Variants of a nanobody against BamE

The target is the bacterial outer membrane protein assembly factor BamE.

Target sequence: MRFTTLCLALSAFVLLACGPPSKHDILSKAETITTKSELEAELGSPSERSKLGPIETWTYQAKDGEVTFLITGDVVRLQATD

Starting nanobody, numbered sequentially along its chain: EVQLVESGGGLVQPGGSLTLSCAASGFTISDPFMAWYRQAPGKKRELVAFIAYDGSTYYMDSVKGRFTISRDNAKNSVYLQMNSLRAEDTAVYYCAAVDDDTNRISWGQGTLVTVSS

Modelled complex:
Amino acid sequence: MRFTTLCLALSAFVLLACGPPSKHDILSKAETITTKSELEAELGSPSERSKLGPIETWTYQAKDGEVTFLITGDVVRLQATD
Amino acid sequence: EVQLVESGGGLVQPGGSLTLSCAASGFTISDPFMAWYRQAPGKKRELVAFIAYDGSTYYMDSVKGRFTISRDNAKNSVYLQMNSLRAEDTAVYYCAAVDDDTNRISWGQGTLVTVSS
Repeated sequence: MRFTTLCLALSAFVLLACGPPSKHDILSKAETITTKSELEAELGSPSERSKLGPIETWTYQAKDGEVTFLITGDVVRLQATD
Repeated sequence: EVQLVESGGGLVQPGGSLTLSCAASGFTISDPFMAWYRQAPGKKRELVAFIAYDGSTYYMDSVKGRFTISRDNAKNSVYLQMNSLRAEDTAVYYCAAVDDDTNRISWGQGTLVTVSS
């Protein structure tokens, strides 16, 4: 019974081990993505969004920096930042 | 190779005006979307103004009515006319080209605008 409680703590530990992705991981997943819906489905909600007319900027936090995408209409492009 | 070179930055008093220029080489500015961004000290780079290939223009709320983006295809250049400048407009301004055919944005080196009395 006390061992079962420890297994639940291990489950929380596994969630911590999944930490934020690297920039490389984000860019690799995004390589085949062309639409806003695909980007959100693959990477989830961005840390930050902004909008200017038909232009959106989506910023994803990575463990080694940030990755920012520029979205014009529904088309996703990499806004290269470092 | 695509290159963008900004010029026209400087020190101005509040209420003053500046015109920023962006000269492009290695591509024709009528093909991509063209934009001006700025980055103030300690802040992230933000989109200021955008001109689409069809000539449509868009502005962030804080500059609307004060800034005008324009394109001169004969000179392969994009401009940002900045009027009624305020201290909060102080930043490094970057020209950017957004190409539908690539997953990248091309950036200039930036030009500093300082609005101070």

Every structure and every effect on binding described here is computed, not measured.

The first mutant carries V98I in the binder's CDR3, where Val98 rests against target Arg77. As a result of the edit, predicted affinity holds. Ile98 lies against target Leu70 instead, apparently an even trade. The starting design remains the parent, the best design so far.

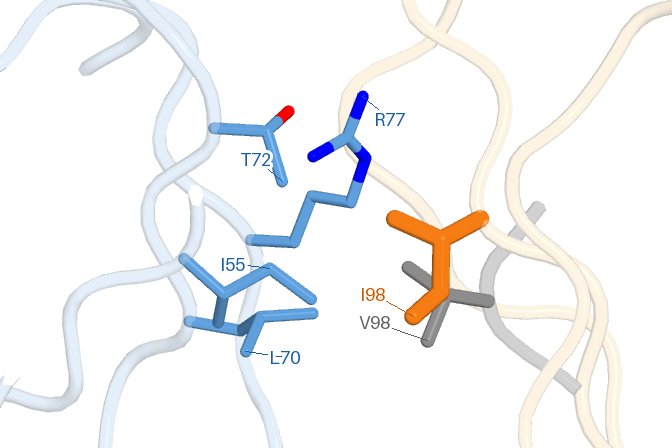
V98I among target Ile55, Leu70, Thr72 and Arg77, with the old side chain gray, the new one orange and target residues blue. Throughout, dashed lines are the polar contacts of just the one model drawn; the text counts only contacts that most of the models share.

The next mutant combines F33E in CDR1, Y59K in CDR2 and V98I. Phe33 lies on target Thr72, Tyr59 grazes target Leu52, and Val98 meets target Arg77. This binder is a stronger predicted hit than the parent and replaces it. Glu33 only brushes Thr72, Lys59 stays marginal, Ile98 reaches both Leu70 and Arg77, and binder Tyr58 leaves target Gly53. Since V98I alone is neutral, the gain probably involves another edit or the combination.

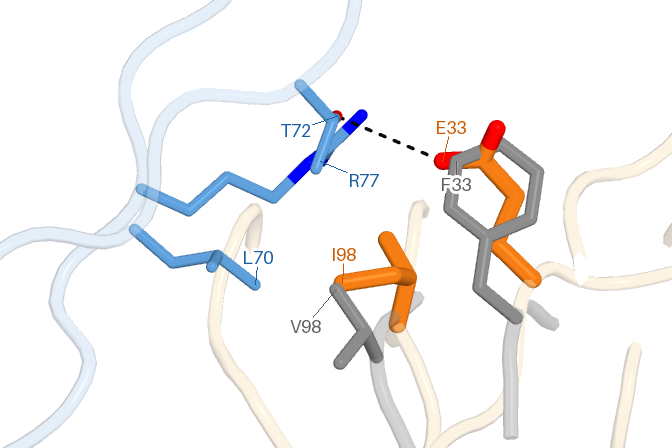
V98I and F33E with target Leu70, Thr72 and Arg77.

I105H changes a CDR3 isoleucine that sits against target Leu70 and Gln79. The computed verdict is an improved binder, which becomes the parent. The pose shifts: His105 contacts target Leu78 and Ala80, and its backbone hydrogen-bonds to that of Gln79 and Thr81. Binder Glu33 gains a salt bridge to target Arg77, binder Tyr37 moves from target Gln79 to Thr57, and binder Lys44 loses its bridge to target Glu66. The new backbone pairing and salt bridge may outweigh the losses.

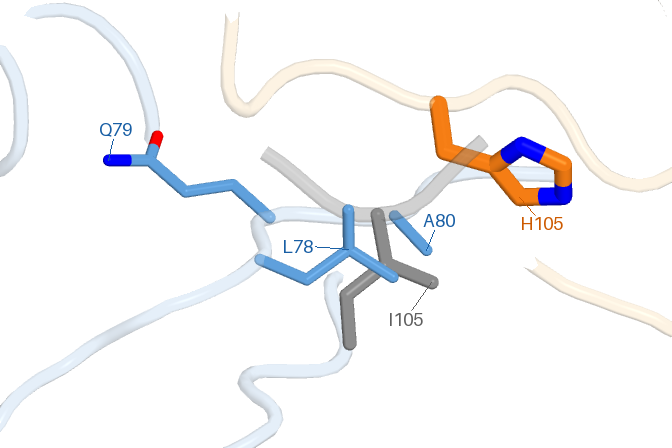
I105H with target Leu78, Gln79 and Ala80, the old binder laid onto the new pose.

I98Q puts an amide in place of the isoleucine leaning on target Arg77. The edit is predicted to be detrimental to binding and is dropped. Gln98 contacts target Leu78 instead. A flexible, polar side chain probably covers the aliphatic stem of Arg77 less well than a compact, branched one.

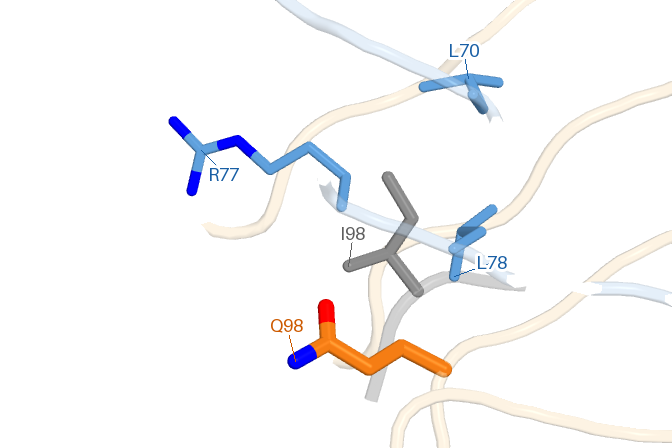
I98Q with target Leu70, Arg77 and Leu78.

F50P removes a CDR2 ring that covers target Ile55 and Leu70. As a result, predicted affinity falls sharply, and the parent stands. The mutant cannot be placed reliably on the target. Proline likely leaves this hydrophobic patch uncovered and may also distort the binder's strand.

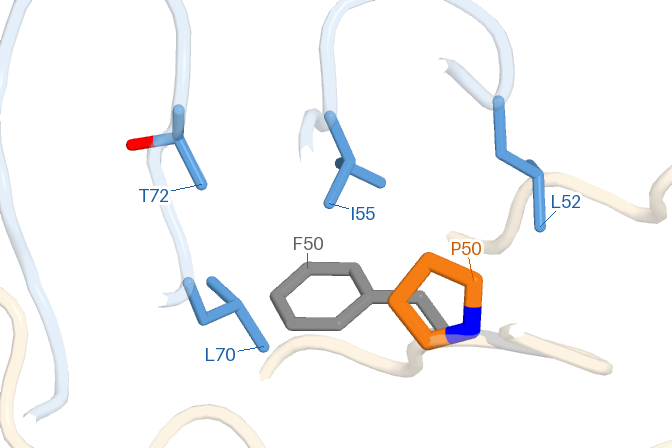
F50P laid onto the parent's pose, with target Leu52, Ile55, Leu70 and Thr72.

E33D shortens the CDR1 side chain that forms a salt bridge with target Arg77. The binder with this edit is a far weaker predicted hit, so Glu33 stays. No dependable complex emerges. Because the charge is unchanged, reach or local geometry is the likely problem.

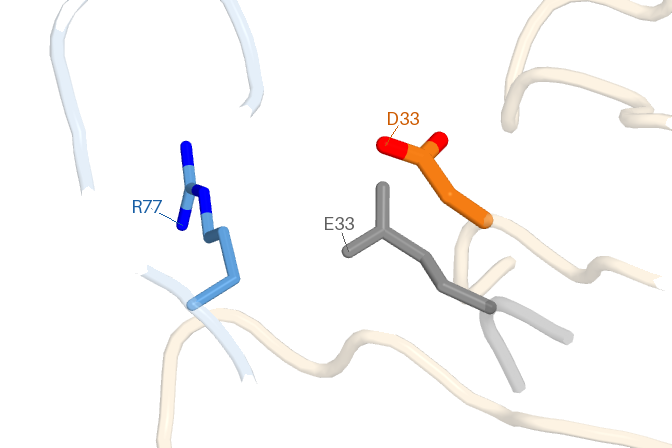
E33D with target Arg77.

N103E alters a CDR3 asparagine that touches target Gln79 and pairs with its backbone. The predicted verdict is an equivalent binder, and the parent is retained. Glu103 only skims Gln79, and binder Arg45 loses a salt bridge to target Asp82. The contacts do not explain why these losses cost so little.

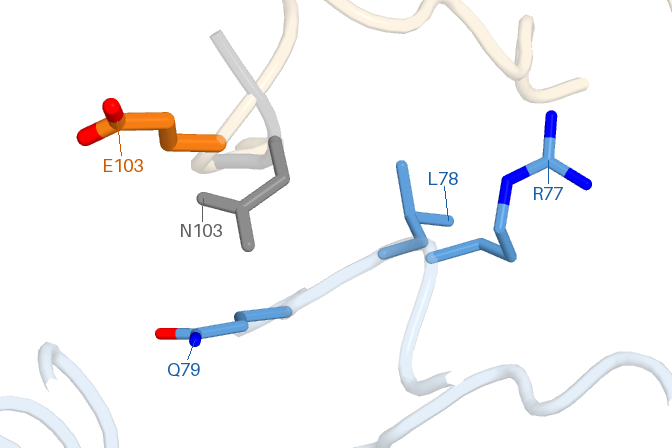
N103E with target Arg77, Leu78 and Gln79.

F50L, Y58A and R104N come together in one mutant. In CDR2, Phe50 covers target Ile55 and Leu70, and Tyr58 lies across target Leu52, Pro54 and Ile55. In CDR3, Arg104 touches target Leu27 and Gln79, hydrogen-bonding to Gln79 and to the backbone of Leu27. The set is predicted to be highly detrimental and is discarded. The mutant has no well-defined binding position. Removing both aromatic rings plausibly strips away hydrophobic cover, though no single edit can be blamed.

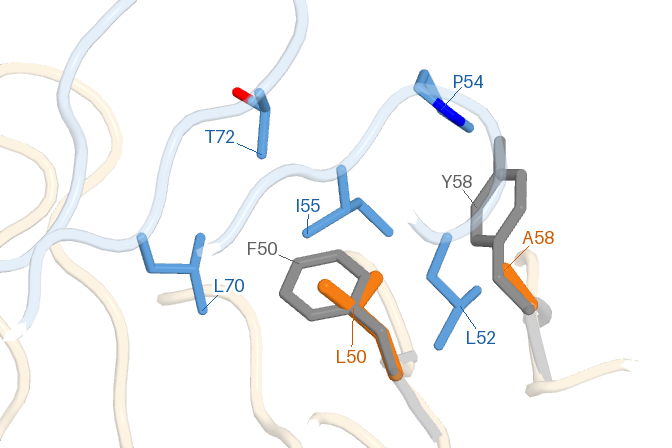
Y58A and F50L laid onto the parent's pose, with target Leu52, Pro54, Ile55, Leu70 and Thr72.

N103G removes the side chain from the asparagine paired with target Gln79. As a result, modelled affinity decreases steeply, and Asn103 is kept. The mutant's placement is too uncertain to assign contacts. Since glutamate is tolerated in this same parent, the cause may be a CDR3 loosened by glycine more than the missing amide.

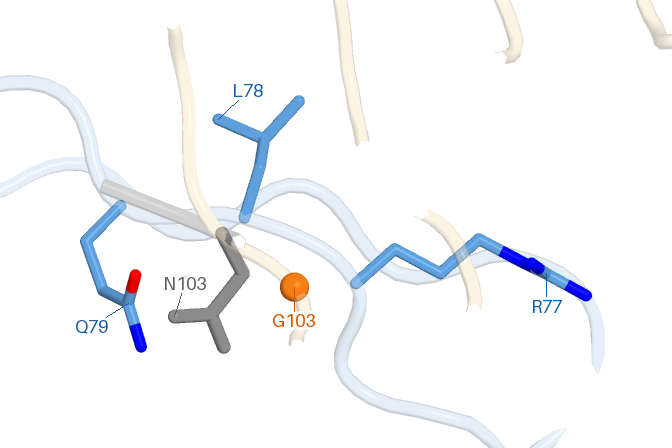
N103G with target Arg77, Leu78 and Gln79.

H105L replaces the histidine that contacts target Leu78 and Ala80 and pairs with the backbone of Gln79 and Thr81. This binder is a stronger predicted hit and becomes the parent. The pose shifts again, with Leu105 against target Leu70 and Gln79 and its backbone bonded to that of Leu78. Binder Tyr37 leaves target Thr57 and Leu70 to hydrogen-bond with Gln79, and binder Lys44 regains target Glu66. Leucine seems to combine the nonpolar packing of isoleucine with backbone pairing like that of histidine.

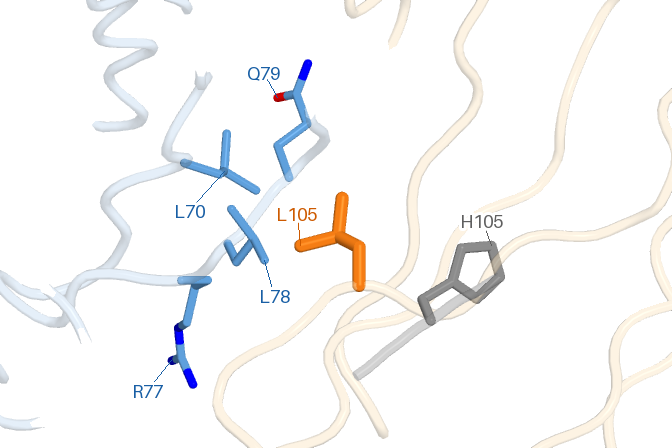
H105L with target Leu70, Arg77, Leu78 and Gln79, the old binder laid onto the new pose.

R104K exchanges basic residues at a CDR3 position that now rests on target Leu78. The computed verdict is an equivalent binder, so Arg104 remains. Lys104 makes the same contact, suggesting that either long aliphatic stem serves in this pose.

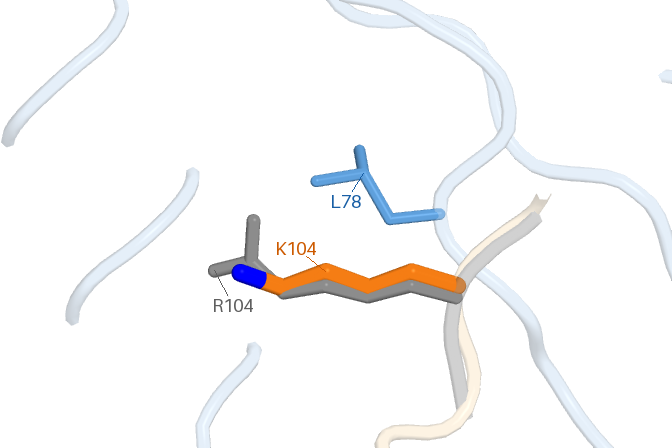
R104K with target Leu78.

N103D puts a charge on the residue that now hydrogen-bonds to target Arg77 and pairs with the backbone of Leu78. Applied to this parent, it is predicted to be severely detrimental and is not kept. Asp103 preserves the backbone pairing but loses the bond to Arg77, despite their opposite charges. The site may need the amide's particular hydrogen-bonding geometry. Glutamate is tolerated in the His105 parent, so any penalty on acids probably depends on pose or side-chain length.

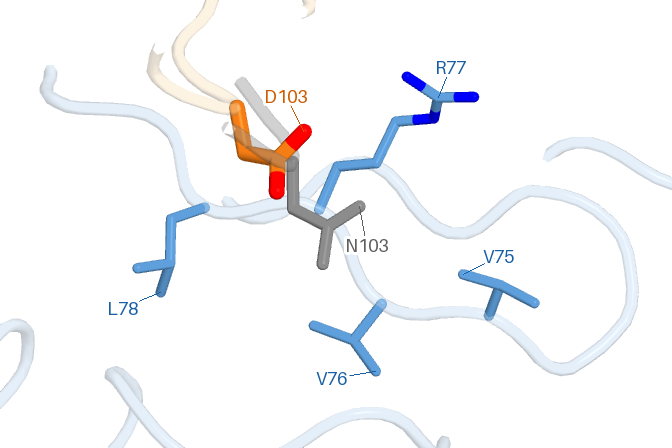
N103D with target Val75, Val76, Arg77 and Leu78.

I98L moves the branch point of the side chain lying on target Arg77. As a result, predicted affinity drops greatly, and Ile98 stays. Leu98 touches target Leu70, Thr72 and Arg77, but binder Asn103 loses its hydrogen bond to Arg77. That bond also disappears with N103D, which suggests it matters more than the added packing. Branching at the beta carbon, shared by valine and isoleucine, may help hold the loop in shape.

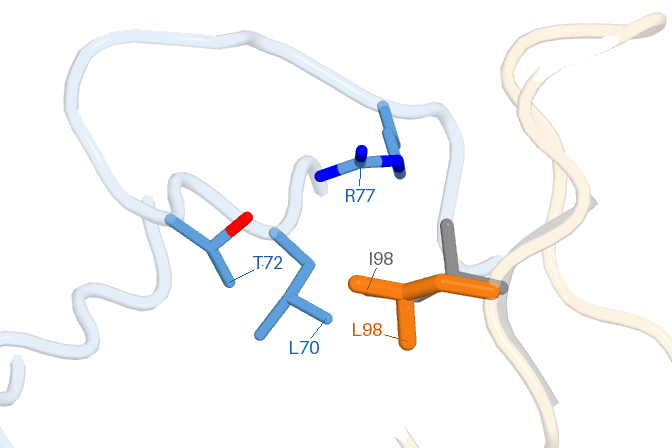
I98L with target Leu70, Thr72 and Arg77.

Y58I replaces the CDR2 ring that sits over target Leu52 and Pro54. The binder with this edit is a weaker predicted hit, and the parent is unchanged. Ile58 keeps both contacts and adds target Ile55. A flat ring probably fits against the proline better than a branched chain does.

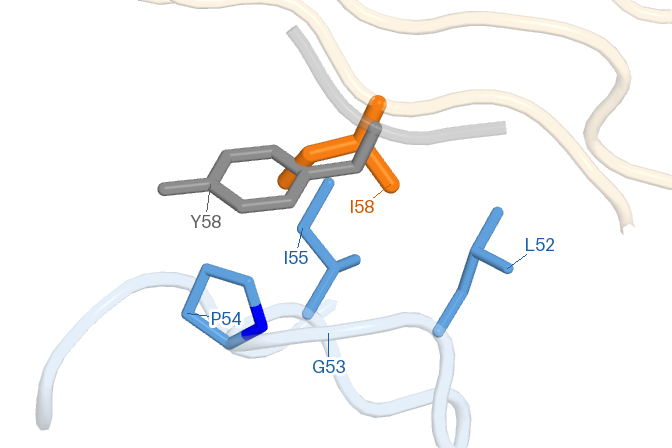
Y58I with target Leu52, Gly53, Pro54 and Ile55.

Another mutant joins F50K, D100S and L105F. Phe50 covers target Ile55 and Thr72, Asp100 in CDR3 forms a salt bridge with target Arg77, and Leu105 meets target Leu70 and Gln79 while pairing with Leu78. The predicted verdict is a badly impaired binder, which is set aside. No trustworthy pose is found. A charge on a hydrophobic patch, a lost salt bridge and crowding at position 105 could each contribute.

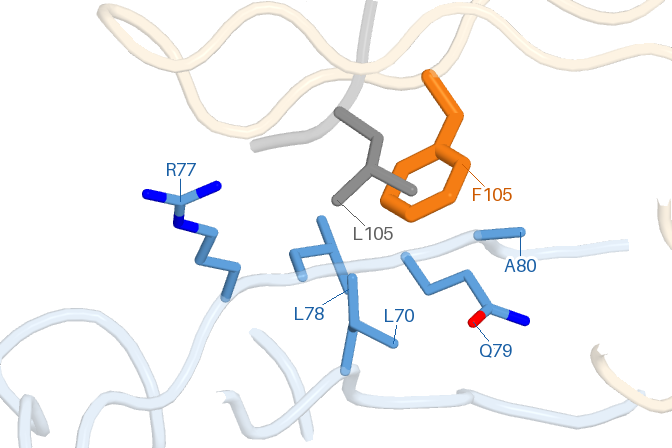
L105F with target Leu70, Arg77, Leu78, Gln79 and Ala80.

Y58F takes the hydroxyl off the ring over target Leu52 and Pro54. The edit is predicted to be neutral for binding, and Tyr58 is retained. Phe58 makes the same contacts. Taken with Y58I, this suggests that the ring matters and the hydroxyl adds little.

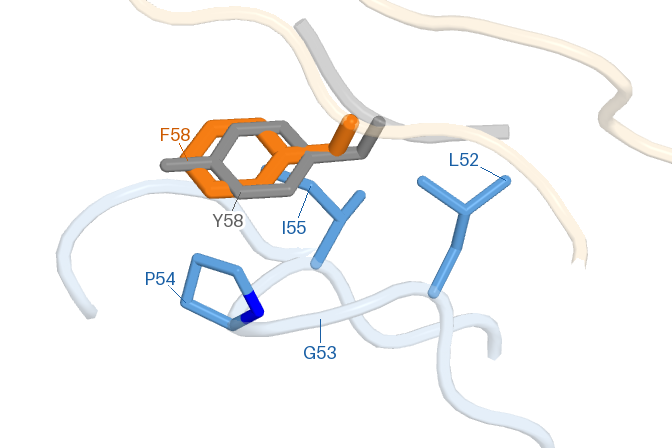
Y58F with target Leu52, Gly53, Pro54 and Ile55.

The best design overall is the parent produced by H105L. It differs from the start by F33E, Y59K, V98I and I105L, is predicted to bind far better, and has a confidently modelled interface.

Final sequence: EVQLVESGGGLVQPGGSLTLSCAASGFTISDPEMAWYRQAPGKKRELVAFIAYDGSTYKMDSVKGRFTISRDNAKNSVYLQMNSLRAEDTAVYYCAAIDDDTNRLSWGQGTLVTVSS

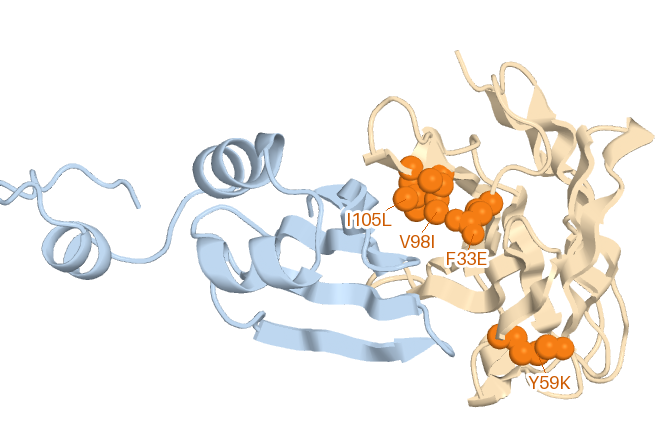
The final complex, with the target pale blue, the binder pale orange and side chains that differ from the start as orange spheres.

The predictions favor a binder whose CDR3 runs along the target strand from Arg77 to Gln79 and pairs with the backbone of Leu78. On the binder, this means leucine at 105, asparagine at 103, a beta-branched hydrophobic residue at 98, and arginine or lysine at 104. Binder Asp100 supplies a salt bridge to Arg77, though it is never varied alone. In CDR2, the predictions favor phenylalanine at 50 over target Ile55 and Thr72, and an aromatic ring at 58 over target Leu52 and Pro54.

The binder's unedited framework completes the modelled interface, with Tyr37 and Trp107 on target Gln79, Leu47 on target Leu52, and Lys44 bridging target Glu48 and Glu66. Binder Glu33 is not among the main final contacts, but it is much preferred to aspartate in the pose where it reaches Arg77. The predictions also disfavor glycine or aspartate at 103, leucine or glutamine at 98, and loss of either CDR2 ring. Touching more of BamE is not enough to raise predicted affinity: side-chain shape and the hydrogen bonds along its strand appear to count for more.